Student: The target is a DUF5348 domain-containing protein from Bacillota.

Its sequence is MMRRGVEMRYDSQQDRWVVVLGNREYGLHCGEYFQLLVGKTNIACRLELDSEWYVIMQDVRLNLKIQETYRVII

The starting minibinder is NKKELEKLSKKMLDLMKAVADIPNKEYEKKLKSSPKAKKLYKQKKSLDKKMDSLLGMDIPDEEFDNKEDAVFKEQIDVSIELLKILKQ

Tutor: However plausible they seem, all structures and binding effects here are computed, not measured.

Student: Is predicted binding preserved, improved or reduced by mutating binder Met16 to Arg, Phe64 to Met and Ile76 to Leu?

Tutor: Greatly reduced, with no reliable placement on the target. In the parent, Met16 sits against target Val38, Leu62 and Tyr70, Phe64 against Arg3, and Ile76 against Gly39. Putting a charge into Met16's greasy patch may be costly, but the mutations' effects can't be separated.

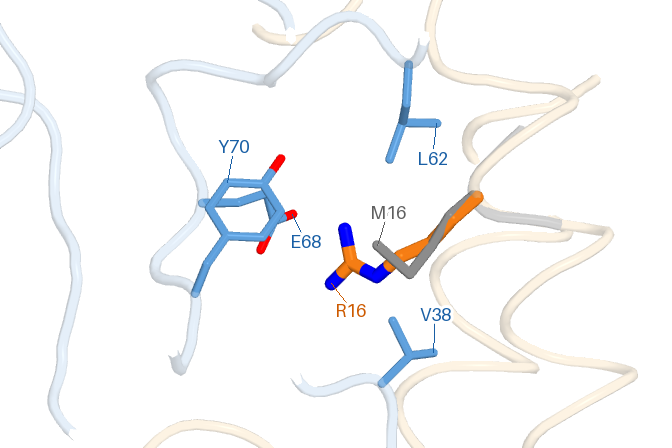
Met16 to Arg, overlaid on the parent's pose near target Val38, Leu62, Glu68 and Tyr70, with the old side chain gray, the new orange and target residues blue. Throughout, dashed lines are the polar contacts of just the one model drawn; some don't hold up in repeat predictions, and the text doesn't count them.

Student: Are Leu13 to Ile and Tyr27 to Trp together likely to harm binding?

Tutor: Yes, likely harmful. Ile13, in helix 1, retains target Val38 and Ile43 and adds Thr41. In helix 2, Tyr27 lies along target Lys65, Gln67 and Glu68, hydrogen-bonding to Glu68, whereas Trp keeps only Lys65. That makes Trp the likelier cause.

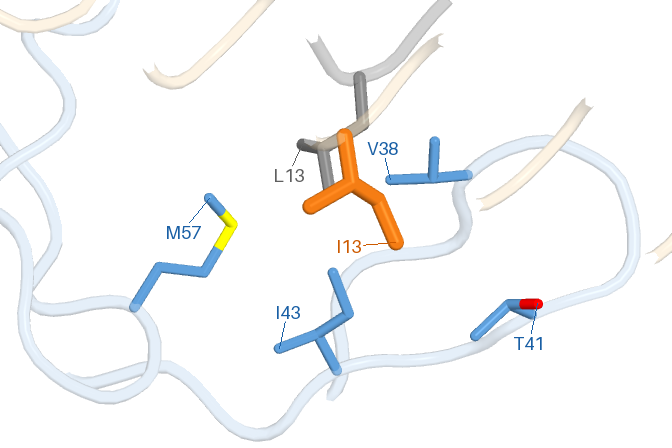
Leu13 to Ile, with target Val38, Thr41, Ile43 and Met57.

Student: Is Leu13 to Phe likely to make the binder stickier?

Tutor: No, likely unchanged. Phe keeps target Val38 and Ile43 and also reaches Met57. This hydrophobic patch seems to accept a ring without rewarding it, so Leu stays.

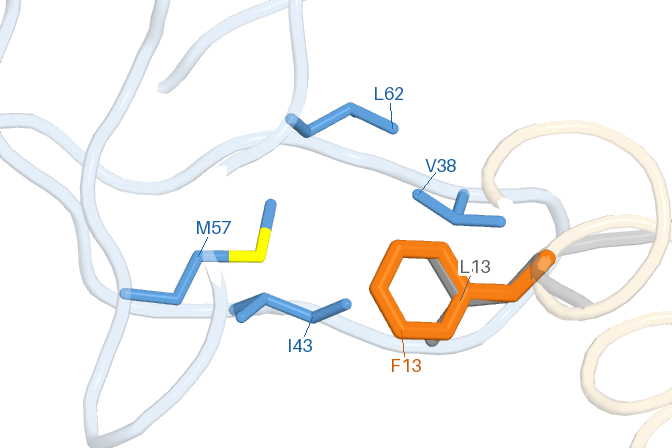
Leu13 to Phe, with target Val38, Ile43, Met57 and Leu62.

Student: Is Leu55 to Val predicted to improve on the parent?

Tutor: No, roughly equal. Leu55, in helix 3, rests against target Arg3 and Arg4, while the shorter Val only grazes Arg3. That packing apparently matters little. The parent is unchanged.

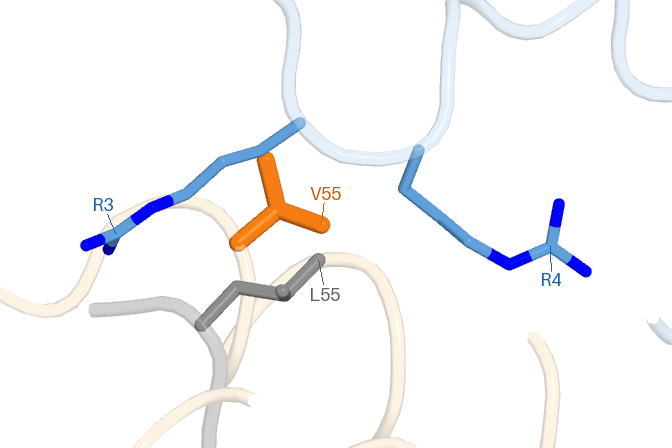
Leu55 to Val, with target Arg3 and Arg4.

Student: Does Tyr27 to Ala preserve, improve or reduce predicted binding?

Tutor: It reduces it sharply. Ala touches only target Lys65, giving up Gln67 and Glu68. As in the Trp candidate, binder Ala20, Asp21 and Asn24 also lose hydrogen bonds to target Lys65, Asn63 and Gln67, respectively. The tyrosine probably steadies this whole stretch.

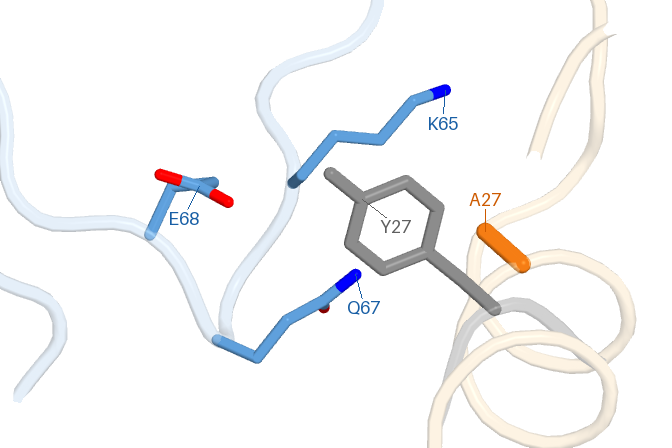
Tyr27 to Ala, with target Lys65, Gln67 and Glu68.

Student: Are Ser9 to His, Tyr41 to Asn and Phe72 to Glu likely to be harmful?

Tutor: Yes, likely very harmful. His9 leans on target Gly39 and Lys40 but lacks serine's hydrogen bond to the Lys40 backbone. Tyr41 bonds to the backbone of target Gln67, while Asn makes no lasting contact. Glu72 keeps target Lys40 but loses Arg4. Any of these losses could matter.

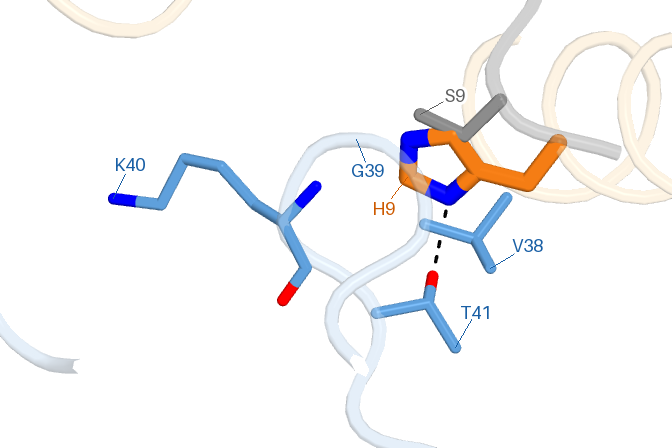
Ser9 to His, with target Val38, Gly39, Lys40 and Thr41.

Student: Would Ala20 to Leu, Tyr27 to His and Glu28 to His be expected to make it stickier?

Tutor: No, likely far less sticky, and no convincing complex emerges. Ala20's backbone bonds to target Asn63 and Lys65, so Leu may crowd a close approach. The candidate also replaces the tyrosine and Glu28, which lies against target Gln67, so the cause is uncertain.

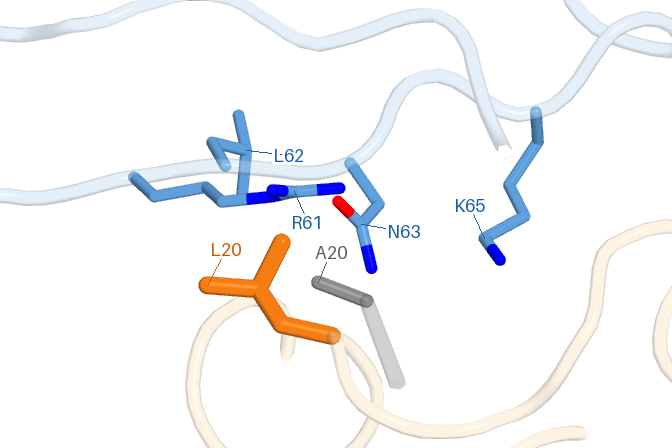
Ala20 to Leu, overlaid on the parent's pose near target Arg61, Leu62, Asn63 and Lys65.

Student: Is Phe64 to Tyr a predicted improvement?

Tutor: Yes, and it becomes the parent. Either ring, in helix 4, lies against target Arg3. Binder Ser9 and Phe72 gain contact with target Gly39, while binder Asp69 loses its salt bridge to Lys40. A hydroxyl may suit the polar surroundings, but the contacts don't clearly explain the gain.

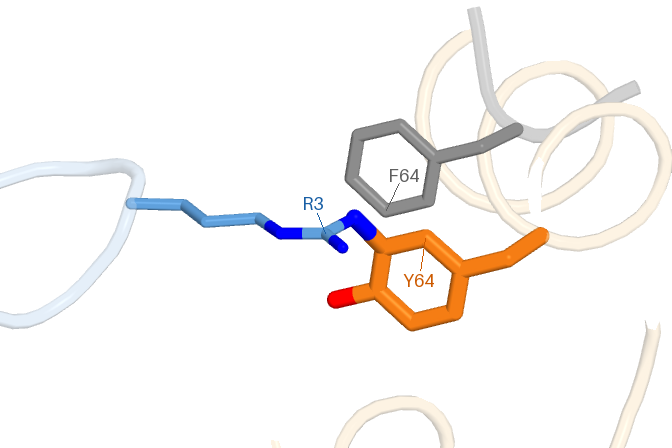
Phe64 to Tyr, with target Arg3.

Student: Is predicted binding preserved, improved or reduced after Ile22 to Asp?

Tutor: Severely reduced, with no dependable binding position. Ile22, in the loop after helix 1, bonds to target Lys65 through its backbone, which Asp could also do. Perhaps the hydrophobic side chain holds that loop in shape.

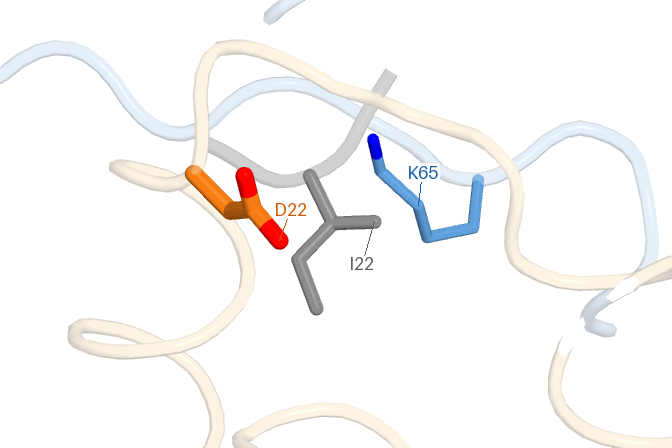
Ile22 to Asp, overlaid on the parent's pose near target Lys65.

Student: Is Leu13 to Lys likely to hurt binding?

Tutor: Yes, likely by a lot. Lys keeps target Ile43 but loses Val38, and the binder shifts. Since Phe is tolerated here, charge in a hydrophobic patch is a likelier problem than size.

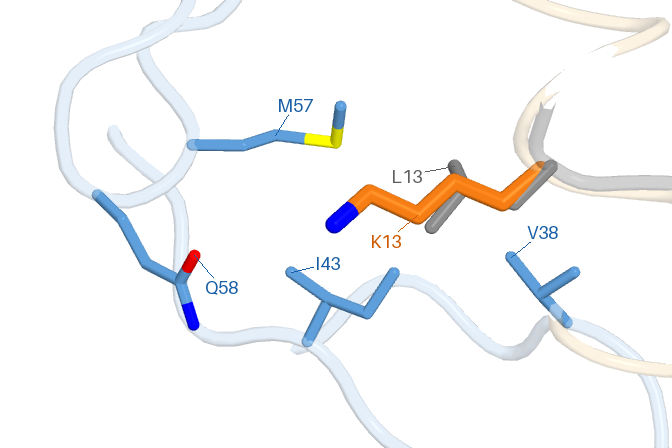
Leu13 to Lys, with target Val38, Ile43, Met57 and Gln58.

Student: Are binder Tyr27 to Phe, Glu28 to Val and Glu68 to Ala likely to make it stickier?

Tutor: No, likely much less sticky, with no trustworthy placement. Phe lacks the hydroxyl for bonding to target Glu68, and Val replaces a polar neighbor of target Gln67. The binder's own Glu68 only brushes target Arg3 and Arg4 in the parent. The hydroxyl is a suspect, but isn't tested alone.

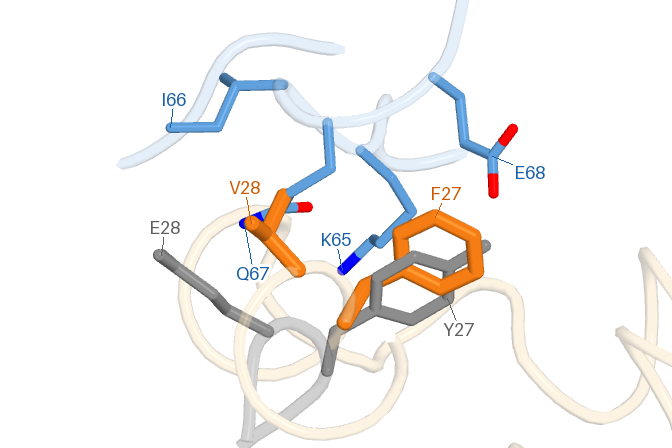
Tyr27 to Phe and Glu28 to Val, overlaid on the parent's pose near target Lys65, Ile66, Gln67 and Glu68.

Student: Is Asn24 to His predicted to beat the parent?

Tutor: No, a big step backward. Asn24, early in helix 2, nestles against target Ile66 and bonds through its backbone to Gln67. His only skims that loop, and the binder moves. The ring may be too bulky for so close a fit.

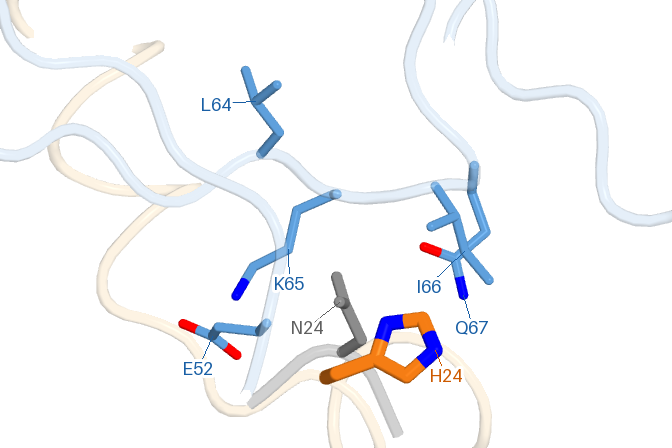
Asn24 to His, with target Glu52, Leu64, Lys65, Ile66 and Gln67.

Student: Do Tyr27 to Leu and Glu28 to Thr preserve, improve or reduce predicted binding?

Tutor: They reduce it greatly. Leu27 still meets target Lys65 and Gln67, and Thr28 hydrogen-bonds to Gln67, but the link to target Glu68 disappears. This fits a need for tyrosine's reach and hydroxyl, though Thr could contribute.

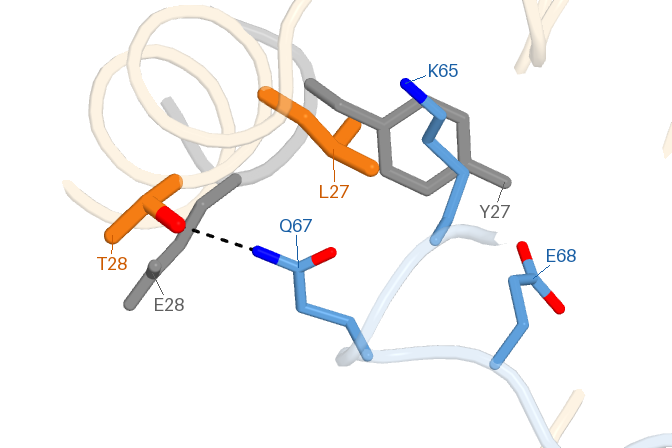
Tyr27 to Leu and Glu28 to Thr, with target Lys65, Gln67 and Glu68.

Student: Are Val19 to Ser, Tyr41 to Phe and Asp52 to Asn likely to be harmful?

Tutor: No, likely beneficial, and all three carry forward. Ser19, like Val, hardly meets target Lys65. In helix 3, Phe41 trades a hydrogen bond for packing against target Gln67. Asp52 has no stable partner in the parent, whereas Asn bonds to target Glu7. Removing a negative charge near that glutamate may help, but the credit belongs to the set.

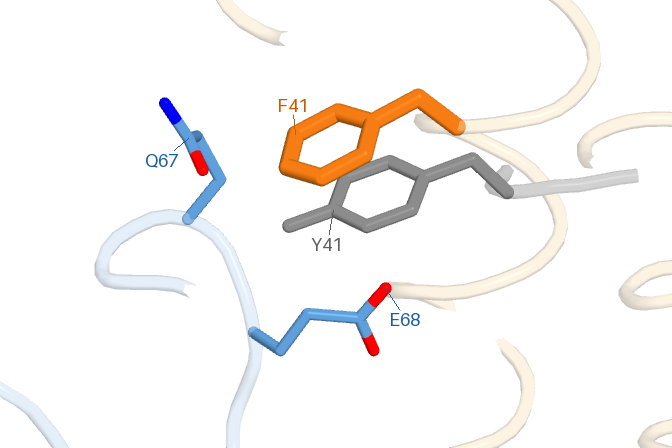
Tyr41 to Phe, with target Gln67 and Glu68.

Student: Are Ser9 to Glu and Asn52 to Tyr likely to make it stickier?

Tutor: Yes, likely stickier, giving a new parent. Glu9 loses serine's bond to the backbone of target Val38 but keeps the one to Lys40, adds one to Thr41, and lies along Val38 and Gly39. Tyr52 gives up the bond to target Glu7 but spreads over Val6, Glu7, Thr69 and Arg71, bonding to Thr69 and the Tyr70 backbone. Both longer side chains combine packing with hydrogen bonding, so either could drive the gain.

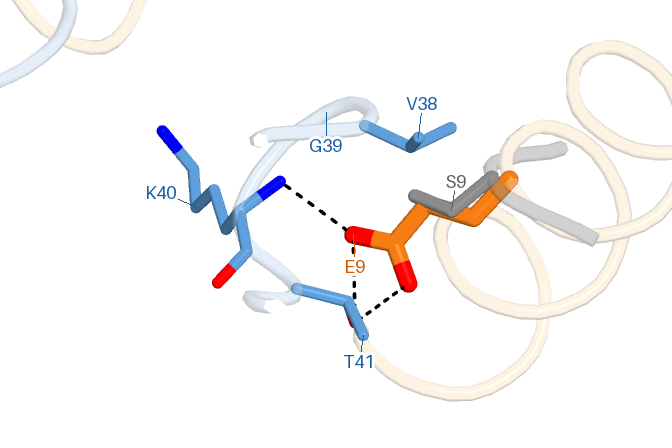
Ser9 to Glu, with target Val38, Gly39, Lys40 and Thr41.

Student: Is Asp61 to Pro a predicted improvement?

Tutor: No, roughly equal, so Asp stays. Asp61, in helix 4, touches target Met1 and forms a salt bridge with Arg3, while Pro merely grazes Met1. That bridge seems dispensable.

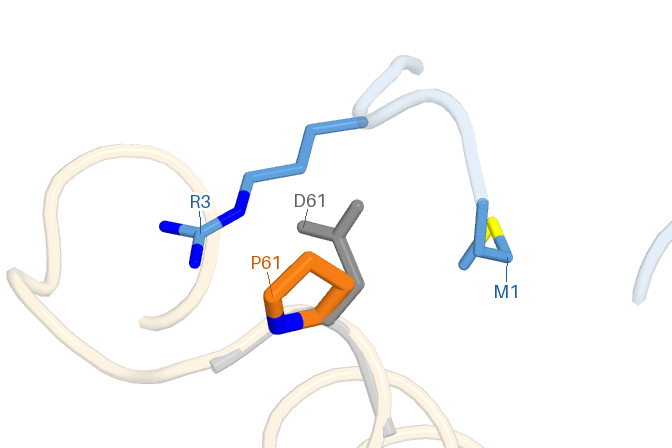
Asp61 to Pro, with target Met1 and Arg3.

Student: Which design is best overall?

Tutor: The one carrying Ser9 to Glu, Val19 to Ser, Tyr41 to Phe, Asp52 to Tyr and Phe64 to Tyr. It is predicted to bind far better than the start, with a confidently modelled interface.

Its sequence is NKKELEKLEKKMLDLMKASADIPNKEYEKKLKSSPKAKKLFKQKKSLDKKMYSLLGMDIPDEEYDNKEDAVFKEQIDVSIELLKILKQ

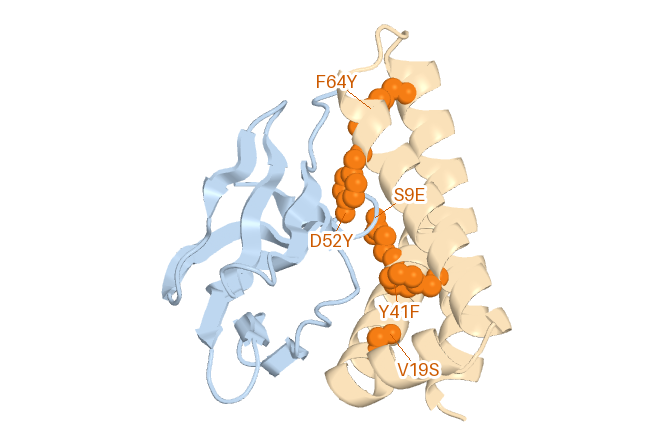
The final complex, with the target pale blue, the binder pale orange and side chains differing from the start as orange spheres.

Student: What does this target want from a binder?

Tutor: The predictions favor a close fit to the target's loop from Lys65 to Glu68, using binder Tyr27, a compact Asn24 and Ile22 in the adjoining loop. Helix 1 should offer hydrophobic side chains, Met12, Leu or Phe at 13, and Met16, to the patch around target Val38, Ile43 and Tyr70, and probably keep Ala20 small.

Further out, they favor Tyr64 against target Arg3 and, as a pair, Glu9 by target Thr41 and Tyr52 by target Thr69 and Arg71. Binder positions 55 and 61 look more forgiving. The changes to avoid are charge in the hydrophobic patch or at position 22, bulk at 24, and replacing Tyr27.